# Shaping a nanobody against SdhE

The target is the FAD assembly factor SdhE from Alphaproteobacteria, modelled with this sequence: MTVIPDSPDVVLRPKQKAVLFRAMRRTMSEVERIMQRFIAQELVHMDDVACDRFSELLNQSDADLWDWLTGIKTPPVSVNREDLHRLERYRRE

The starting binder is a nanobody (VHH) with this sequence: QVQLQESGGGSVQAGGSLKLSCAASGRTSSIIMMGWFRQAPGQDREFVATIFRDGDILYADSVKGRFTISRDNAKNTGYLQMNSLKPEDTAVYYCAALALRRGRPSGVTFYWGQGTQVTVSS

Here is the predicted structure of the unmutated complex.
Amino acid sequence: MTVIPDSPDVVLRPKQKAVLFRAMRRTMSEVERIMQRFIAQELVHMDDVACDRFSELLNQSDADLWDWLTGIKTPPVSVNREDLHRLERYRRE
Amino acid sequence: QVQLQESGGGSVQAGGSLKLSCAASGRTSSIIMMGWFRQAPGQDREFVATIFRDGDILYADSVKGRFTISRDNAKNTGYLQMNSLKPEDTAVYYCAALALRRGRPSGVTFYWGQGTQVTVSS
Repeated sequence: MTVIPDSPDVVLRPKQKAVLFRAMRRTMSEVERIMQRFIAQELVHMDDVACDRFSELLNQSDADLWDWLTGIKTPPVSVNREDLHRLERYRRE
Repeated sequence: QVQLQESGGGSVQAGGSLKLSCAASGRTSSIIMMGWFRQAPGQDREFVATIFRDGDILYADSVKGRFTISRDNAKNTGYLQMNSLKPEDTAVYYCAALALRRGRPSGVTFYWGQGTQVTVSS
């Protein structure tokens, strides 16, 4: 009865763990809160392609992410705008 | 659904050691990761270490080689062995768990303990 089920929903893949690790290593509380909400809703549903894209986005500094999410600065063309928009949804809660 | 209770905090001299415990109760079979964060006064909360259900372990660079995370699945308890402590390690240490949430939509939920104070004096 106490055996943990061996299912895909219970075991994170290496690329999911990489996203989670990057999301947990924030230094600004505001960004950390966005990341926790993002992880709570998105992580278990992300395929490896999405994990790779978000890992790249989450390599950006907290200051840059915050400026882009709040509209203080325009993100560079190299930043995936759809991915940034997905994070922005978790800013408002 | 999941409750976390930290213990083992206290005061030590620089160079000393402490072992923190995090006892989980409730729906512990849903836990896929346990970890530790810390927060010093006037600072944002900082990731320290995590251990996944499959045994994978990650550490913050600032604690690698000094801290060891482990768990005892039979007791639903995680541990953080902290060696070679420095005054910079002074903080409230929080246990965290990531638990699978079944529902619509499914996802995960973060759970947090109340924190335990660690003070390292020089």

The site on SdhE is a set of helices and their flanking loops. Target residues L20, F21 and M24 offer a hydrophobic surface to the nanobody's framework and its binding loops, the CDRs. Nearby, target K17 forms salt bridges with D54 and D56 of CDR2, while target E32 pairs with framework R45. CDR3 runs along target Q36, I39 and A40 and out to H45.

Residues are numbered sequentially along each chain, not by an antibody scheme. All structures and binding effects here are predicted by computation; none is measured. Each design makes a substitution in the baseline, the best design so far, and is compared with it.

## CDR3 and the target helices

V108L, in CDR3, ranks better than the starting design. The valine lies against target I39 and A40, and its backbone forms a hydrogen bond with the backbone of A40. Leucine keeps that bond, but its side chain settles on target L43 and V44 instead. Elsewhere, binder F52 loses its contact with target L12. Leucine is a carbon longer and branches farther from the backbone, which probably helps it reach this hydrophobic patch. V108L becomes part of the baseline.

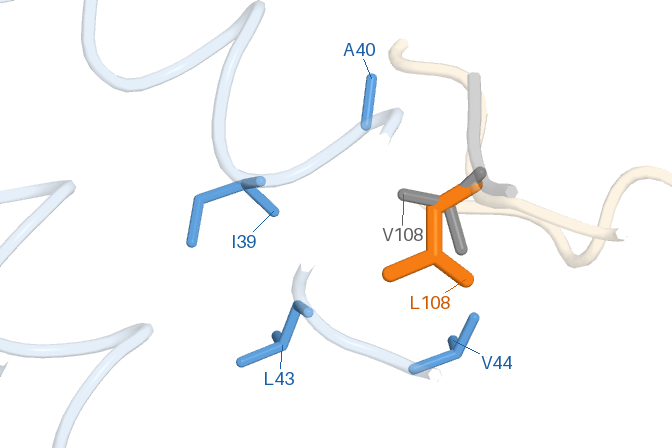
V108L with target I39, A40, L43 and V44, showing the old side chain in gray, the new one in orange and the target's residues in blue. Dashes in these pictures mark polar contacts in a single prediction; the text goes by what most predictions agree on, which may be fewer bonds.

S106P, a little earlier in the loop, leaves the ranking about the same. Proline preserves the serine's backbone hydrogen bond to target H45 and also rests its ring against that histidine, while binder R102 gains a salt bridge with target D6. The added contacts bring no clear predicted benefit, so serine stays.

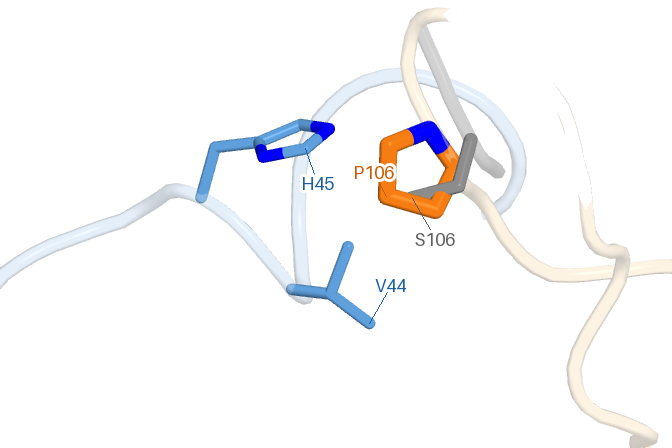
S106P beside target V44 and H45.

With L98M, near the start of CDR3, the predicted effect is negative. Both side chains touch target L20, and binder F52 even regains target L12, so the contacts alone do not explain the result. One possibility is that flexible, unbranched methionine fills this space less snugly than leucine. The baseline keeps L98.

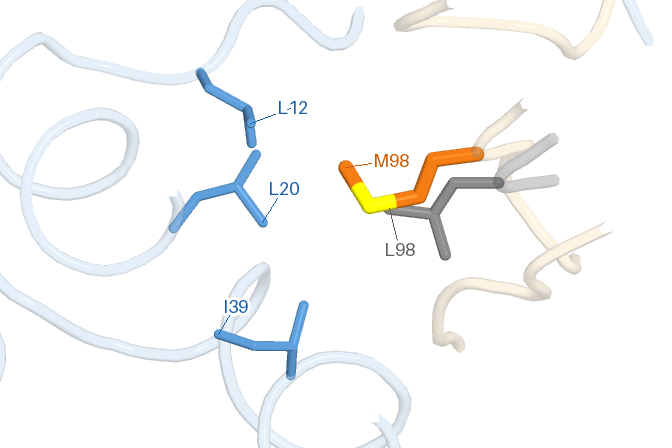
L98M among target L12, L20 and I39.

## The edge near the target's N-terminus

R102Y, in CDR3, makes no real difference to the ranking. In the baseline, the arginine only grazes target D6, and tyrosine does the same. Trading a positive charge for an aromatic ring probably matters little when neither is closely engaged, and the substitution is not kept.

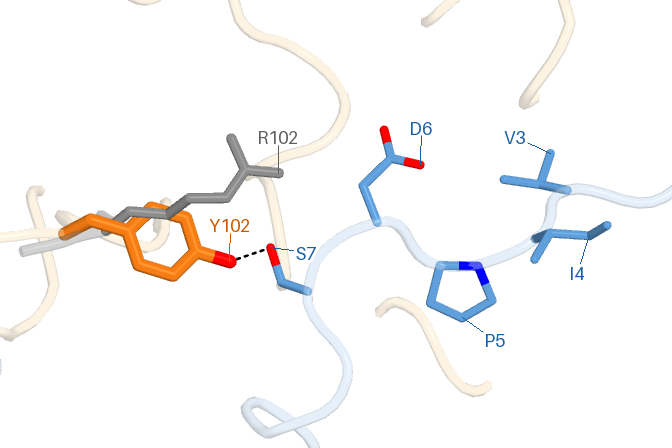
R102Y near the target stretch from V3 to S7.

The predicted effect of S29R, in the binder's CDR1, is neutral. The serine has no lasting contact with SdhE, and the longer arginine just brushes target D6, S7 and P8. An acidic residue within reach does not guarantee a salt bridge, and none forms here. The baseline is unchanged.

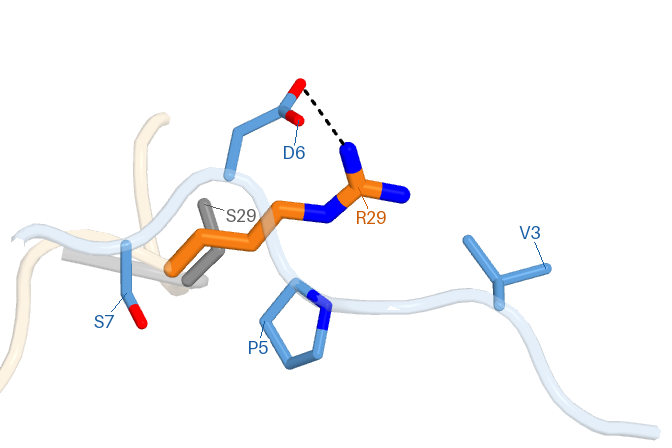
Binder S29R with target V3, P5, D6 and S7.

## CDR2 at target K17 and L20

F52K, in CDR2, makes the nanobody far less likely to bind, by the model. The phenylalanine sits against target K17 and L20. With lysine, the model cannot place the binder reliably, so there are no new contacts to interpret. A plausible reading is that the substitution strips away hydrophobic cover while putting a positive charge beside the target's own lysine. It is dropped.

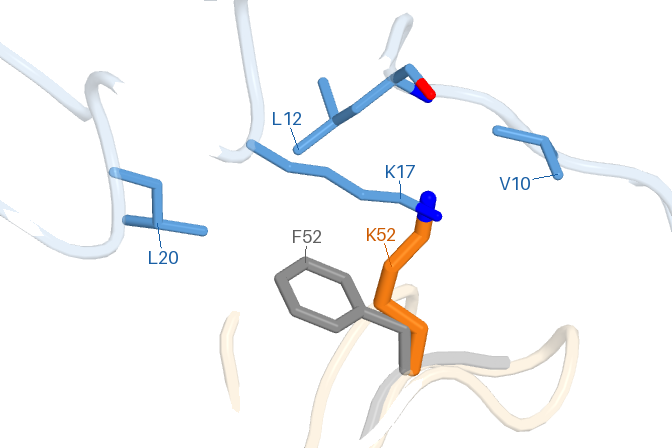
F52K laid onto the earlier design's pose, with target V10, L12, K17 and L20.

F52W ranks far worse than the baseline. Tryptophan keeps the contacts with target K17 and L20 and adds L12, but the binder shifts on the target. Binder T50 now meets target F21, and binder F110 meets target L20 and M24, while framework D44 loses its hydrogen bond to target S29. The larger ring seems to fit only by displacing the binder, a reminder that added contacts can accompany a poorer predicted fit. F52 stays.

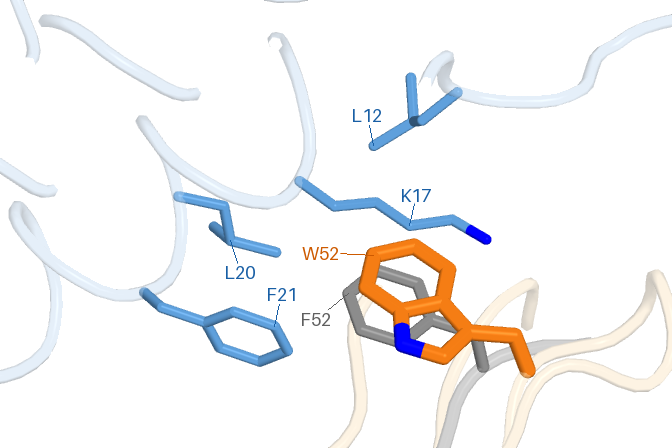
F52W against target L12, K17, L20 and F21.

## The CDR3 rim and the patch at target F21

Back in CDR3, R102L ranks level with the baseline. The arginine's glancing contact with target D6 gives way to an equally faint one between leucine and target P5, and binder D56 picks up a packing contact with target K17. Arginine, tyrosine and leucine all fare alike here, which suggests that this side chain contributes little. Arginine is retained.

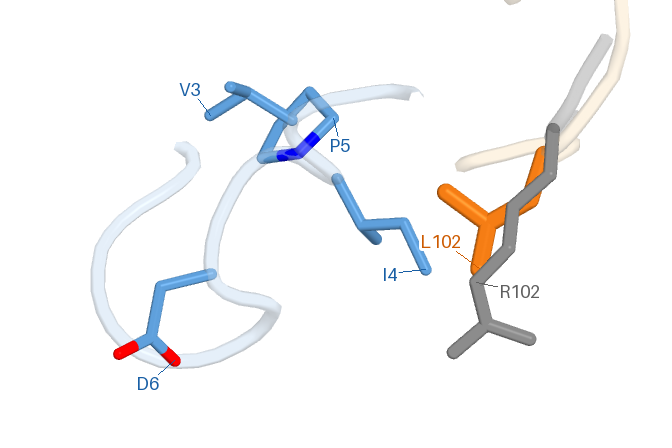
R102L alongside target V3, I4, P5 and D6.

With L58M, in CDR2, the modelled interface improves. Leucine touches only target F21, whereas methionine spans both F21 and K17. Its longer, flexible chain can plausibly follow the hydrocarbon stem of the lysine while staying on the aromatic ring, a common partner for methionine's sulfur. The same exchange ranks worse at binder position 98, so its value depends on the surroundings. L58M joins V108L in the baseline.

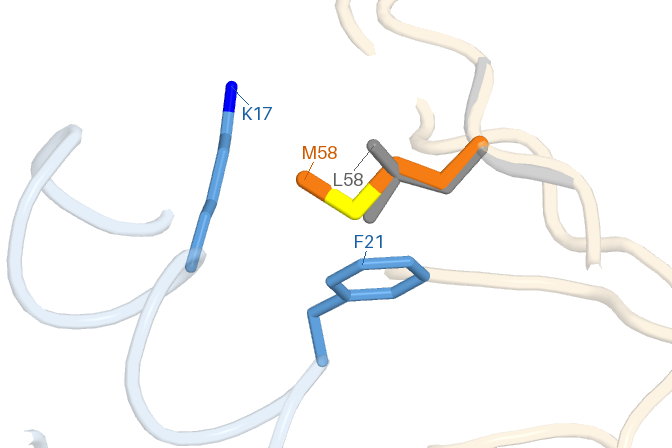
L58M next to target K17 and F21.

## Along CDR3, from the tip to the base

S106P, now made on the V108L+L58M baseline, again has a neutral predicted effect. As before, the backbone hydrogen bond to target H45 survives and the proline ring leans on the histidine. A bond made through the backbone can be indifferent to the side chain, which may be why both residues serve. Serine remains.

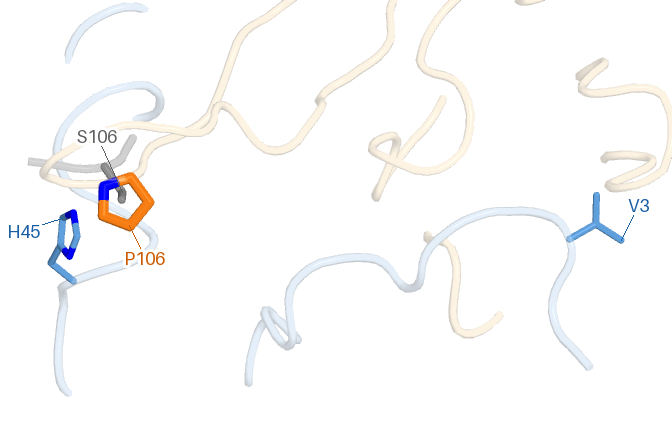
S106P with target V3 and H45.

G103S leaves the nanobody about as likely to bind, by the model. Neither glycine nor serine holds a contact with SdhE. The loop apparently can do without glycine's extra backbone freedom here, but the new hydroxyl finds no partner on the target, and the substitution is not carried forward.

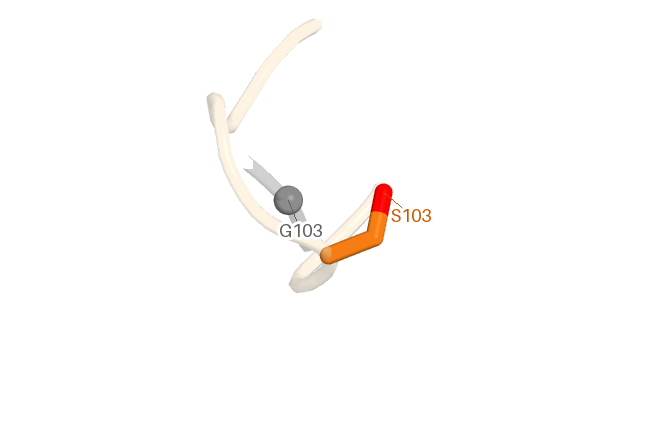
G103S, with no target residue close enough to be drawn.

R101L ranks worse. In this baseline, the arginine donates a hydrogen bond to the backbone of target A40, while leucine makes no stable contact with the target. Backbone carbonyls near the end of a helix are often free to accept such bonds, and a shorter, nonpolar side chain cannot supply one. That loss is the likely cost, and R101 stays.

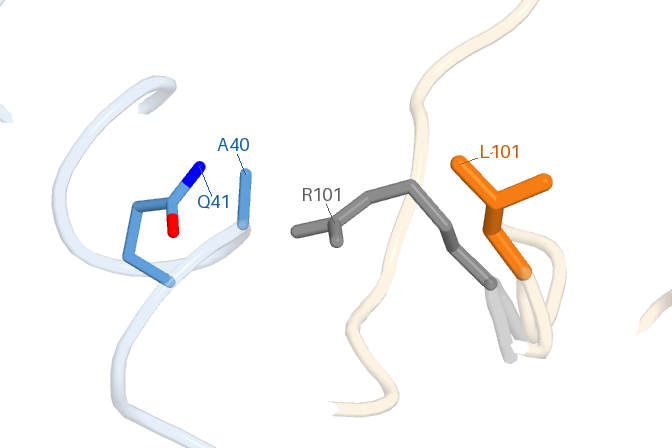
R101L near target A40 and Q41.

With F110S, the modelled interface deteriorates. The phenylalanine ring lies across target Q36 and I39, but serine no longer engages SdhE. A new contact elsewhere, between binder D54 and target V11, does not make up the difference. A small polar residue probably leaves this part of the helix uncovered, and the design is set aside.

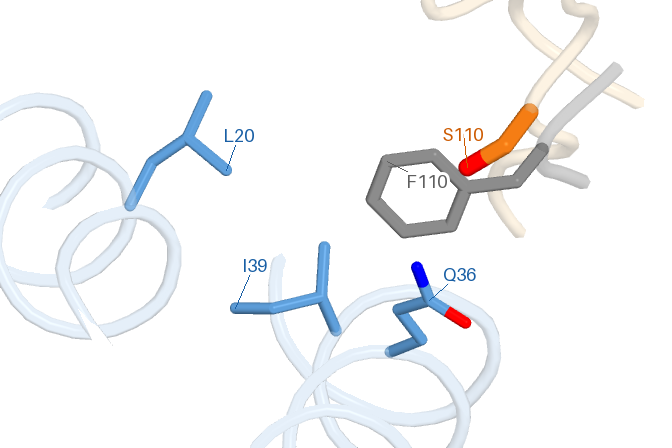
F110S facing target L20, Q36 and I39.

For R104F, the ranking holds about steady. The arginine has no persistent contact with the target, and neither does the phenylalanine. A large hydrophobic ring is expected to help when it has a surface to bury itself against, and SdhE seems to offer none here. The baseline keeps arginine.

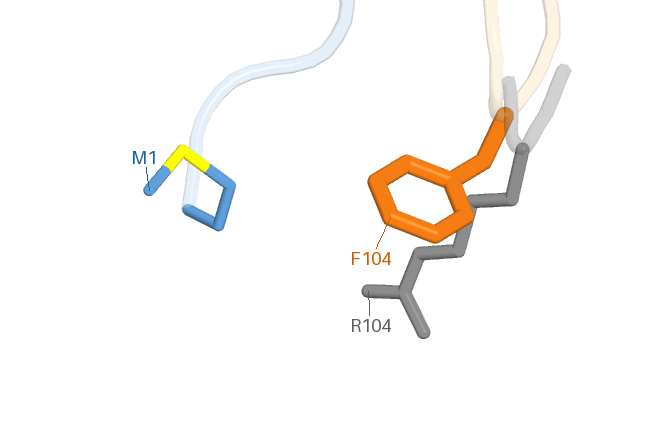
R104F with target M1.

## The hydrophobic surface around target L20 and I39

L98K, in CDR3, ranks far worse than the baseline. Lysine still touches target L20, as leucine does, but the framework loses contacts: binder D44 stops packing against target T27 and M28, and binder F47 leaves target R25. New contacts from binder M33 to target L20 and from binder F110 to target A40 do not compensate. Placing a charge in these hydrophobic surroundings is probably costly, and leucine stays.

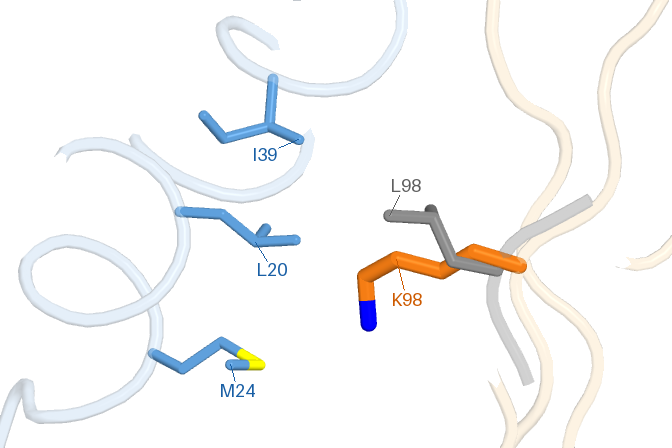
L98K among target L20, M24 and I39.

F110W has a positive predicted effect. Tryptophan retains phenylalanine's contacts with target Q36 and I39, extends to L20 and M24, and forms a hydrogen bond to the backbone of Q36. The indole ring offers both a broader face and an NH donor, and either or both may account for the gain. Together with the serine result, this suggests that the position rewards a large aromatic that can bridge the target's helices. F110W is carried forward, making the baseline L58M+V108L+F110W.

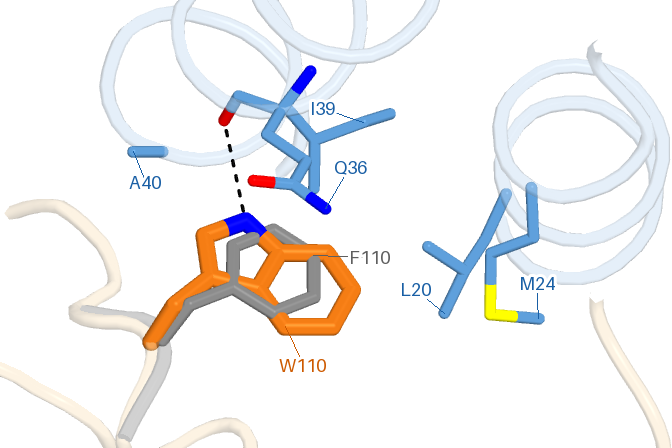
F110W with target L20, M24, Q36, I39 and A40.

L98F makes binding far less likely, by the model. Phenylalanine keeps leucine's contact with target L20 and adds I39 and A40, and binder R101 gains a hydrogen bond to target Q41. However, binder T50 loses target M24 and binder L108 loses target L43. The rigid ring may crowd the site and lift its neighbours away. Since methionine and lysine also rank worse, the position appears to need leucine's shape as well as its hydrophobicity. L98 is kept.

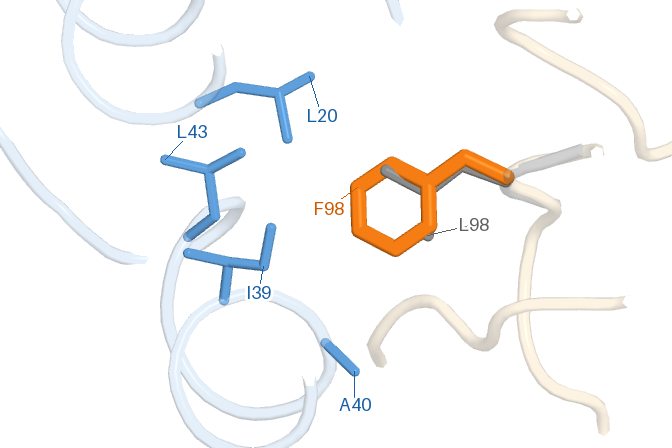
L98F with target L20, I39, A40 and L43.

## The whole interface

The best design is L58M+V108L+F110W, which ranks far better than the start and has a confidently predicted interface. Its sequence is: QVQLQESGGGSVQAGGSLKLSCAASGRTSSIIMMGWFRQAPGQDREFVATIFRDGDIMYADSVKGRFTISRDNAKNTGYLQMNSLKPEDTAVYYCAALALRRGRPSGLTWYWGQGTQVTVSS

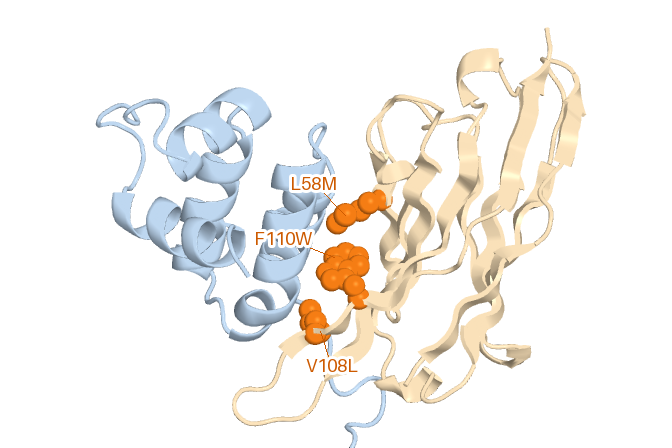
The final complex, with the target in pale blue, the binder in pale orange and the side chains of L58M, V108L and F110W as orange spheres.

The predictions favor closely fitted hydrophobic side chains on the SdhE helices. In CDR3, that means leucine at 98 on target L20, leucine at 108 reaching target L43 and V44, and tryptophan at 110 spanning target L20, M24, Q36 and I39. In CDR2, it means phenylalanine at 52 and methionine at 58, around target K17, L20 and F21. Arginine is preferred to leucine at binder position 101, although its hydrogen bond is not a steady feature of the final model. The salt bridges to target K17 and E32 persist, but no substitution tests them.

The predictions disfavor lysine or a bulkier ring at binder positions 52 and 98, methionine at 98, and a small polar residue at 110. They are indifferent to the substitutions tried at binder positions 29, 102, 103, 104 and 106. By the model, added reach helps where a side chain already touches the target and has more hydrophobic surface to cover without displacing its neighbours.